How does a small protein hold on to a surface that is partly greasy and partly charged? Our site, on the catalytic subunit of bacterial molybdopterin synthase, mixes aromatic rings, prolines and a methionine with glutamates and an arginine. A binder has to cover the nonpolar parts without stranding polar groups away from water.

Here is the target: MTEPVRIQAADFSQDEEIRALKASSKRMGGIATFLGCARDFSEGRSVSEISFDAYGSMALAEMNKLRSEAIERFKLLDARIVHRIGTVKGGDNIVFIAAGAEHRAAAFDGCRWMIDELKQRVPIWKKEITPQGDSWVTPHP

And here is our starting design, an 88-residue minibinder: SKYAIDFSKYTDAKDDMGYDKAMVWVKAYIKGAKANPNSKSFKDMAKEHLKEMKSDFKEFKKVYKPGGQKKLDLLESKINELEKILNQ

The predicted pose of the binder on its target:
């Protein structure tokens, strides 16, 4: 049984995350998900790999707060958030968010709010690796 | 501000969400900068974000309630700590 909020190098399974979410309540009439994927192109250049790093426990702590706030604000029944660290290639999974609610509106709103807040509040940095060299990407909302 | 630290978006000062976001980011950048002491691109990224944090902090000081001076001093101390690290 996986924790609902994780930062990990290993890939994750959307099916397993959705199953775990559904196991928390039979009252979910709607589940909304977001899957963030690595792209192989950025700023007019090919990107060979992308590396994600977080330093210390601050990112995980912020992700846990984010989940709790989303559940309260949008009256979600449950939510799950997993973000990868380390190196990924184009097409690979980066981040998965699932929000379960009694009805679809809250699920969509909570899911959208969580990814927007994650990008604003959670200190996970992206380094783009190209044939021309590596560059850390400034976080932008 | 182009970063997540936009204190003018919060209408309820008791939540202190802008302050909390700034503290998380500045603490995170301190750790990140120490982990990447020889990376020009990390330092450049951090300096760009720090510039925005300092600008937002100036505006925040104008509207933050008087009882919050201890919090303001703490955030300013962390901003100064980061700046020192980035200029080493």
């Amino acid at each position: 049984m996986t924790e609902p909020v994780r930062i990990q190098a290993a890939d994750f399974s959307q099916d397993e995350e959705i199953r775990a979410l559904k196991a928390s309540s039979k009252r979910m009439g709607g589940i909304a998900t977001f899957l963030g994927c690595a792209r192989d192109f950025s700023e007019g250049r090919s990107v060979s790999e992308i590396s994600f790093d977080a330093y210390g426990s601050m990112a995980l702590a912020e992700m846990n707060k984010l989940r709790s706030e989303a559940i309260e604000r949008f009256k979600l029944l449950d939510a799950r958030i997993v973000h990868r660290i380390g190196t990924v290639k184009g097409g690979d999974n980066i981040v998965f968010i699932a929000a379960g609610a009694e009805h679809r509106a809250a699920a969509f709103d909570g899911c959208r709010w969580m990814i927007d807040e994650l990008k604003q509040r959670v200190p996970i940095w992206k380094k783009e690796i190209t044939p021309q060299g590596d560059s850390w990407v400034t976080p932008h909302p | 501000s182009k970063y997540a630290i936009d204190f003018s978006k919060y209408t309820d000062a008791k939540d202190d969400m802008g302050y909390d976001k700034a503290m998380v980011w500045v603490k995170a950048y301190i750790k990140g900068a120490k982990a990447n002491p020889n990376s020009k691109s990390f330092k450049d990224m951090a300096k760009e974000h720090l510039k925005e944090m300092k600008s937002d902090f100036k505006e925040f000081k104008k509207v933050y309630k008087p009882g919050g001076q201890k919090k303001l001093d703490l955030l300013e101390s962390k901003i100064n700590e980061l700046e020192k690290i980035l200029n080493q």

Nothing here has been tested at the bench, and every structure and every change in binding comes from a model.

The binder meets the target with its N-terminal loop and first two helices. Helix 1 lies across the target's Tyr55, Met58, Pro123 and Trp125, while helix 2 runs along the target's Trp136 and Thr138. Each candidate is made from, and compared with, the best design so far, which we call the parent.

## Candidate 1: Ala4Phe

We begin with Ala4Phe, and predicted affinity is essentially maintained. In the binder's N-terminal loop, Ala4 rests against the target's Gln120, but the phenylalanine finds no lasting partner. A ring offers more nonpolar surface, which helps only if there is something to lay it against. We keep the parent.

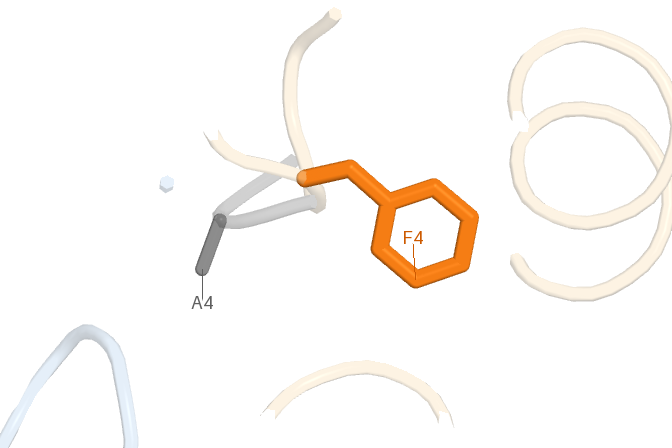
Ala4Phe, with the old binder laid onto the new pose, the old side chain gray and the new one orange; target residues, blue in these close-ups, are too distant to appear. The close-ups each come from a single predicted structure, whose polar contacts are dashed; the description keeps to bonds found in a majority of the models.

## Candidate 2: Tyr3Phe and Phe42His

Relative to the parent, Tyr3Phe with Phe42His weakens the predicted association. Loop residue 3 leaves the target's Thr138 and only grazes His140 and Pro141. In helix 2, Phe42 sits against the target's Trp125 and Trp136; histidine keeps Trp136 and hydrogen-bonds to Tyr55, but loses Trp125. A smaller, polar ring may suit this aromatic patch less well, though either substitution could be responsible.

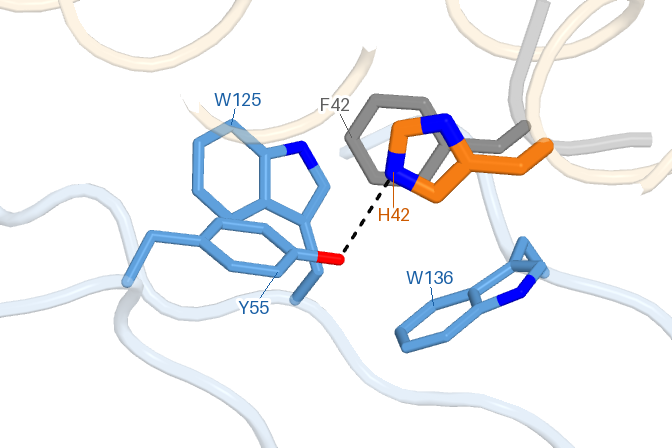
Phe42His with the target's Tyr55, Trp125 and Trp136.

## Candidate 3: Gly32Ala

For the Gly32Ala variant, we'd expect stronger binding than the parent's. Gly32, in helix 1, hardly reaches the target's Tyr55, whereas alanine's methyl group nestles against both Tyr55 and Trp125. It plausibly fills a small gap, and alanine also favors a helix more than glycine does. The gain comes even though the binder's Lys21 and Glu48 lose hydrogen bonds to the target's Gln120 and Thr138. This becomes the parent.

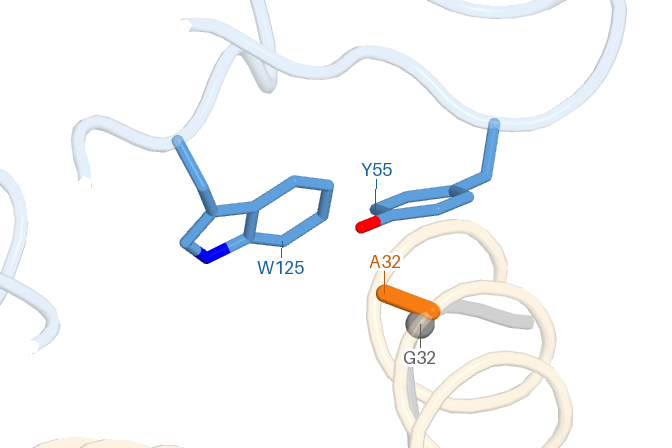
Gly32Ala with the target's Tyr55 and Trp125.

## Candidate 4: Phe42Tyr

Honestly, the Phe42Tyr mutant looks like a step backward in the model. The ring still lies against the target's Trp125 and Trp136, so the local contacts don't explain the loss. Farther off, the binder's loop gives up contacts with the target's Pro139 and His140. Perhaps this patch dislikes added polarity, which would also fit the histidine we saw here.

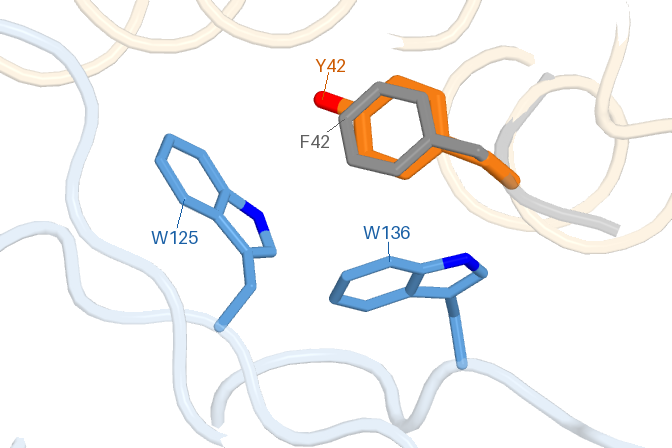
Phe42Tyr with the target's Trp125 and Trp136.

## Candidate 5: Tyr29Arg and Phe42Tyr

Next come Tyr29Arg and Phe42Tyr together, and predicted affinity falls sharply. The model cannot place this binder with any confidence, so we have only the old contacts to reason from. Tyr29, in helix 1, both presses against the target's Trp125 and hydrogen-bonds to it. Since Phe42Tyr alone costs less, swapping that ring for a flexible, charged chain probably adds to the damage.

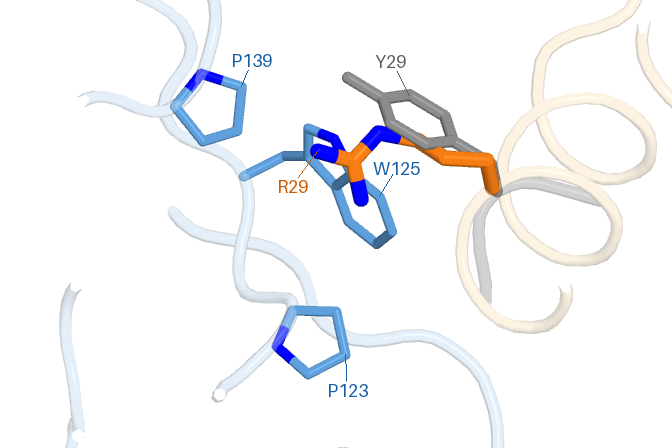
Tyr29Arg laid onto the parent's pose, with the target's Pro123, Trp125 and Pro139.

## Candidate 6: Val24Ile and Ala28Lys

Compared with the parent, Val24Ile plus Ala28Lys greatly weakens the modelled association. No reliable pose emerges. These positions lie a turn apart on helix 1, with Val24 against the target's Glu62 and Pro123, and Ala28 among the target's Met58, Pro123 and Trp125. Both substitutions add bulk and one adds charge, but this pair alone cannot tell us which matters.

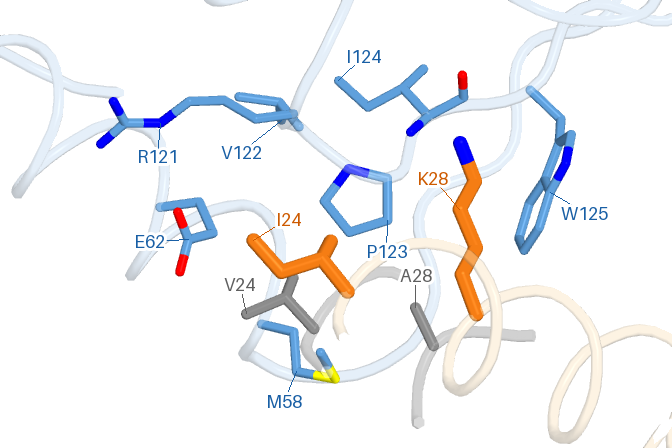
Val24Ile and Ala28Lys with the target's Met58, Glu62 and Arg121 through Trp125.

## Candidate 7: Ala28Lys

With Ala28Lys alone, we'd expect binding to be far weaker than the parent's. Again the placement is uncertain. Alanine fits closely among the target's Met58, Pro123 and Trp125, and lysine would probably crowd them while bringing a charge into nonpolar surroundings. This substitution is enough to account for the previous result, which leaves Val24Ile unjudged.

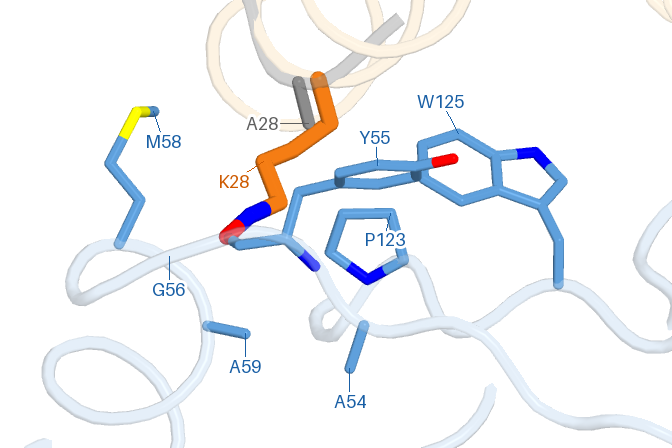
Ala28Lys amid target residues including Tyr55, Met58, Pro123 and Trp125.

## Candidate 8: Lys21Glu and Ala32Asn

Frankly, Lys21Glu with Ala32Asn looks like a major setback for predicted binding. The complex has no trustworthy pose. In the parent, Lys21 of helix 1 lies against the target's like-charged Arg121, so glutamate might seem attractive, but the target's Glu117 is also nearby. Asparagine, meanwhile, puts a larger, polar group where Ala32 meets the target's Tyr55 and Trp125. Either could be the problem.

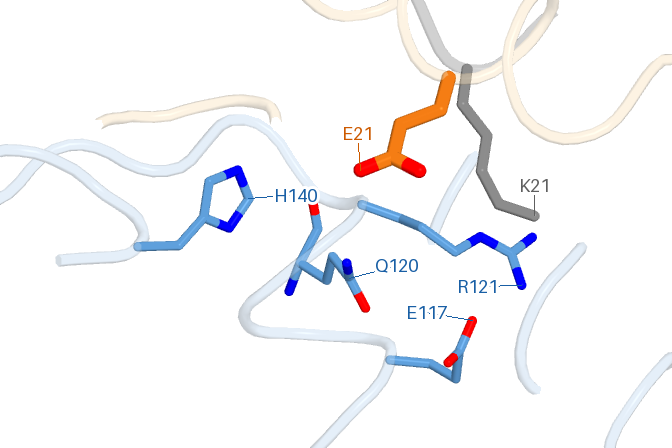
Lys21Glu with the target's Glu117, Gln120, Arg121 and His140.

## Candidate 9: Ile5Val

Now Ile5Val, where computed affinity stays about level. Ile5, in the binder's loop, has a backbone hydrogen bond with the target's Gln120, and valine only brushes that residue. Neither that bond nor the extra carbon seems to count for much, and the parent stays.

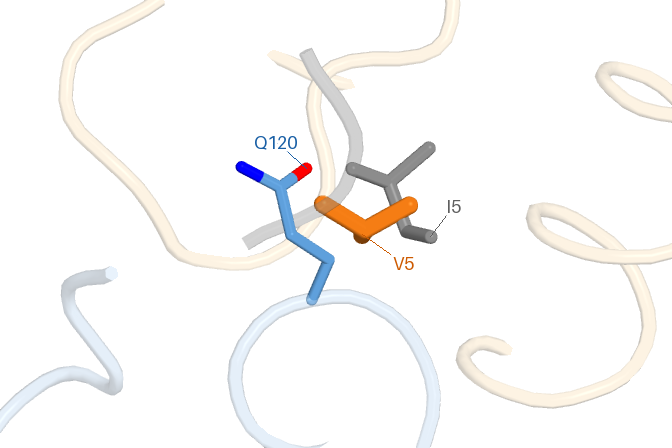
Ile5Val with the target's Gln120.

## Candidate 10: Glu48Arg

Against the parent, Glu48Arg severely weakens the predicted association. Glu48, in helix 2, makes only glancing contact with the target's Thr138, yet the variant cannot be placed reliably. The contacts don't account for so large an effect. Reversing the charge might disturb the binder's own helices or its overall electrostatics, but that is conjecture.

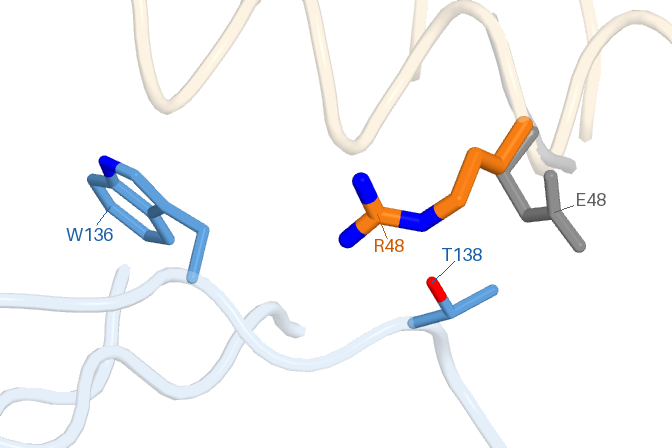
Glu48Arg laid onto the parent's pose, with the target's Trp136 and Thr138.

## Candidate 11: Ala28Arg

For Ala28Arg, we'd expect much weaker binding than the parent's. The model settles on no convincing arrangement. Arginine can stack on aromatic rings, but the space that alanine occupies between the target's Met58, Pro123 and Trp125 seems no more able to take it than lysine.

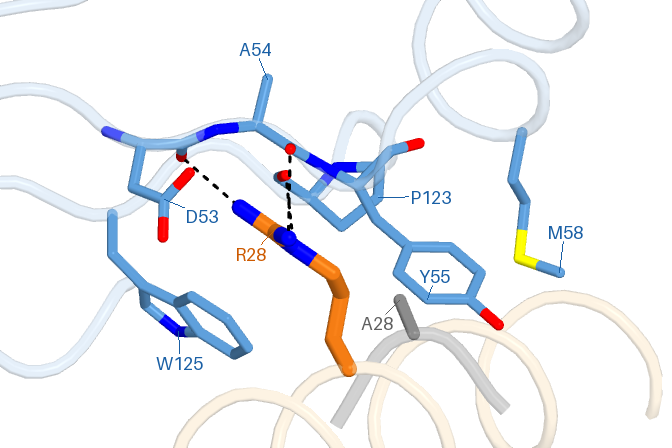
Ala28Arg amid target residues including Tyr55, Met58, Pro123 and Trp125.

## Candidate 12: Lys21Gln and Ala28Lys

The Lys21Gln and Ala28Lys mutant looks, in the model, like a long step backward. Its pose is again unresolved. Glutamine would remove the like-charge pairing with the target's Arg121, but any benefit fails to make up for lysine at position 28. We learn little about position 21 itself.

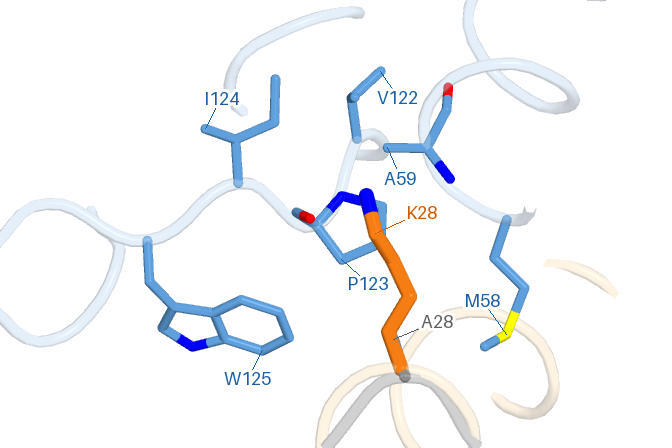
Ala28Lys laid onto the parent's pose, with the target's Met58, Ala59 and Val122 through Trp125.

## Candidate 13: Ala4Gly

We turn to Ala4Gly, and predicted affinity is roughly unchanged. In this parent, Ala4 touches the target's Pro139 and shares a backbone hydrogen bond with it. Glycine loses both and just skims the target's Gln120, while binder residues 2 and 3 let go of the target's His140. With phenylalanine also neutral here, this end of the loop seems to contribute little. We retain alanine.

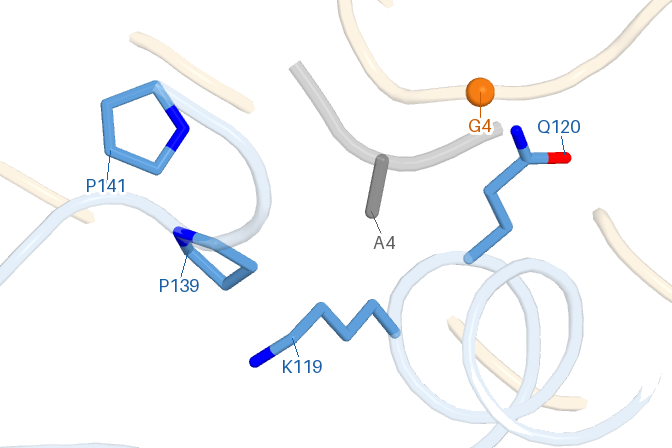
Ala4Gly with the target's Lys119, Gln120, Pro139 and Pro141.

## Candidate 14: Lys31Tyr and Ser41Phe

Relative to the parent, Lys31Tyr with Ser41Phe weakens the computed association a great deal. In helix 1, Lys31 lies along the target's Tyr55 and Met58, and tyrosine keeps only Tyr55. In helix 2, Ser41 hydrogen-bonds to the backbone of the target's Trp136; phenylalanine leans on that residue but cannot make the bond. The binder's loop also loses contacts. This pair doesn't let us divide the blame.

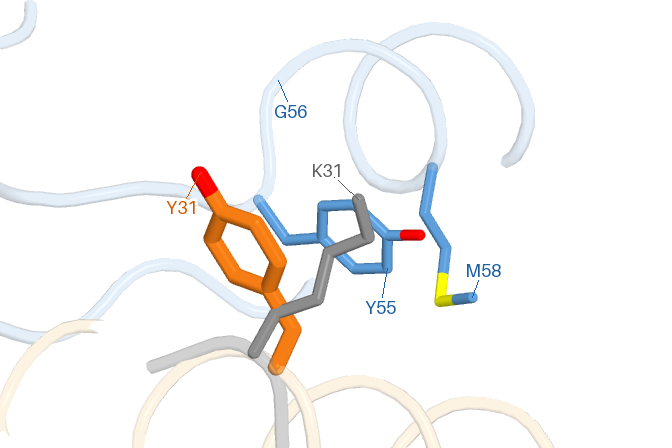
Lys31Tyr with the target's Tyr55, Gly56 and Met58.

## Candidate 15: Ala28Leu

For the Ala28Leu variant, expected binding is far below the parent's. No dependable pose is found. Leucine is uncharged and should suit the chemistry of the target's Met58, Pro123 and Trp125, yet it fares badly, as lysine and arginine do. What the three share is size, so the likeliest explanation is a lack of room.

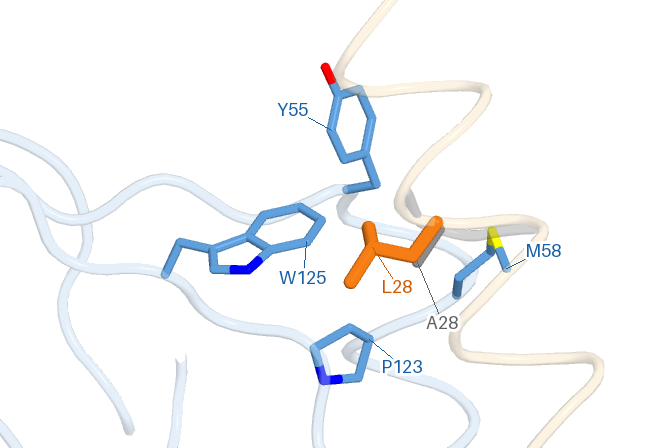
Ala28Leu with the target's Tyr55, Met58, Pro123 and Trp125.

## Candidate 16: Ser41Phe

Honestly, Ser41Phe on its own looks like a heavy loss in predicted binding. This time the model cannot seat the binder with certainty. The substitution removes the hydroxyl that bonds to the backbone of the target's Trp136 and adds a bulky ring, and either may matter. It could explain the earlier pair's result without any help from Lys31Tyr.

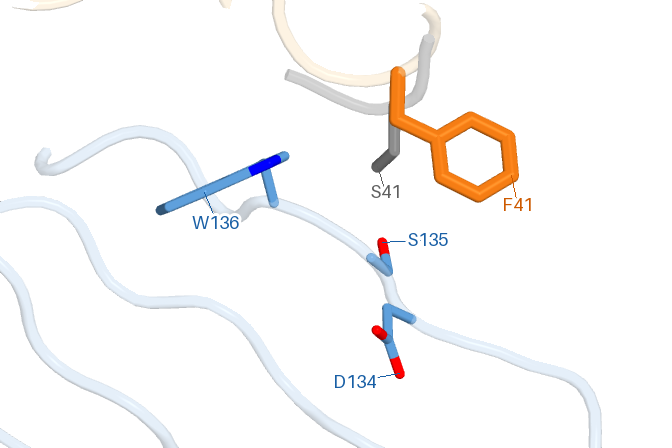
Ser41Phe with the target's Asp134, Ser135 and Trp136.

## Candidate 17: Ser39Asn and Met45Lys

Here we have Ser39Asn with Met45Lys, and modelled affinity drops steeply. The pose is left in doubt. Ser39, in a binder loop, scarcely meets the target's Trp136, while Met45 of helix 2 lies across the target's Trp125, Trp136 and Thr138. A charge in that largely nonpolar spot is the natural suspect, though neither substitution is tried alone.

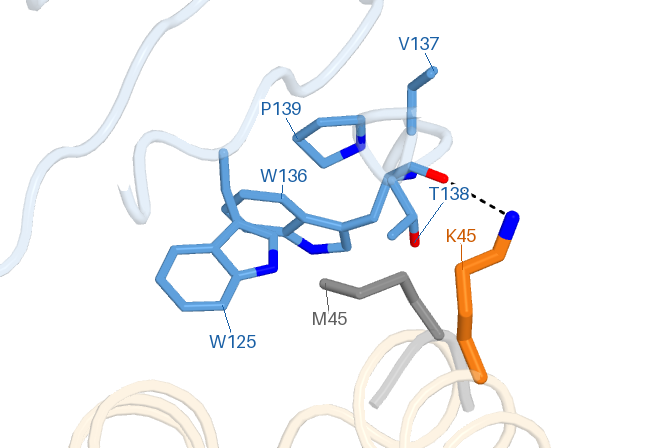
Met45Lys with the target's Trp125 and Trp136 through Pro139.

## Candidate 18: Ile5Leu and Lys27Asn

Compared with the parent, Ile5Leu with Lys27Asn strengthens the predicted association. Curiously, both positions loosen their contacts. Leucine gives up the backbone hydrogen bond to the target's Gln120, and asparagine, in helix 1, only grazes the target's Met58, where lysine lay against it. Elsewhere, the binder's Tyr10 gains a hydrogen bond to the target's Glu117. A resettled loop may explain the gain, but we cannot credit either substitution separately. Both are carried forward.

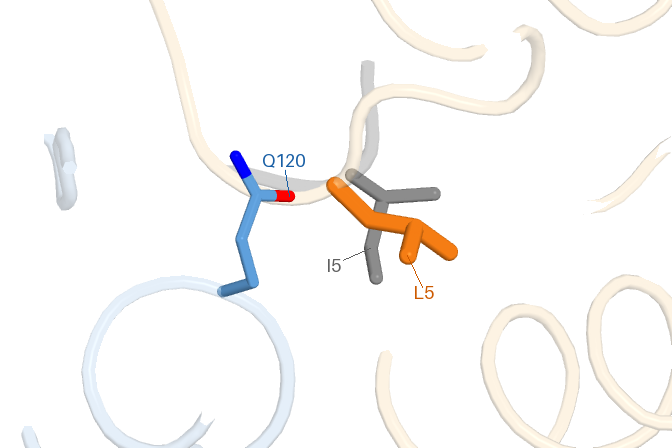
Ile5Leu with the target's Gln120.

## What this target wants

The best design carries Ile5Leu, Lys27Asn and Gly32Ala, and is predicted to bind far better than the start, with a confidently modelled interface.

Its sequence is: SKYALDFSKYTDAKDDMGYDKAMVWVNAYIKAAKANPNSKSFKDMAKEHLKEMKSDFKEFKKVYKPGGQKKLDLLESKINELEKILNQ

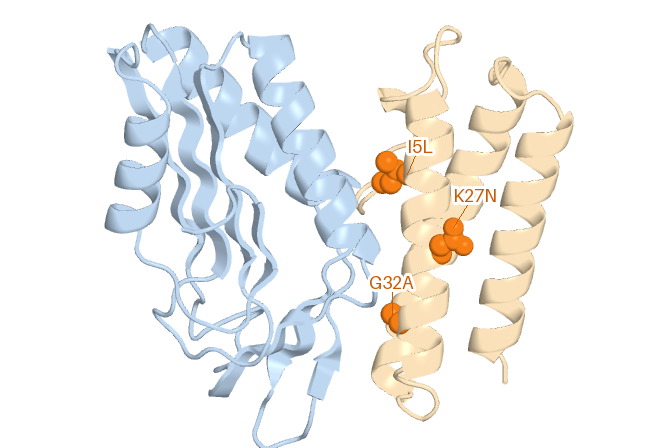
The final complex, with the target pale blue, the binder pale orange and the side chains that differ from the start as orange spheres.

The predictions favor a close, mostly nonpolar fit around the target's Trp125. On helix 1, that means alanine at position 28, where every larger side chain tried does badly, and alanine in preference to glycine at position 32. Beside them, the binder's Trp25 and Tyr29 combine ring packing with hydrogen bonds, to the target's Gln120 backbone and Trp125 respectively, although Trp25 is never varied and Tyr29 never alone.

On helix 2, the predictions favor a small hydrogen-bonding serine at 41, a plain phenylalanine ring at 42 and probably an uncharged methionine at 45, all against the target's Trp136. They also prefer glutamate to arginine at 48, for reasons the contacts leave open. The edges look more forgiving: loop positions 4 and 5 accept different side chains, and leucine at 5 with asparagine at 27 helps as a pair.

What the model disfavors is bulk at 28 or 41, added polarity at 42 and, less certainly, positive charge at 29 or 45, beside the target's tryptophans.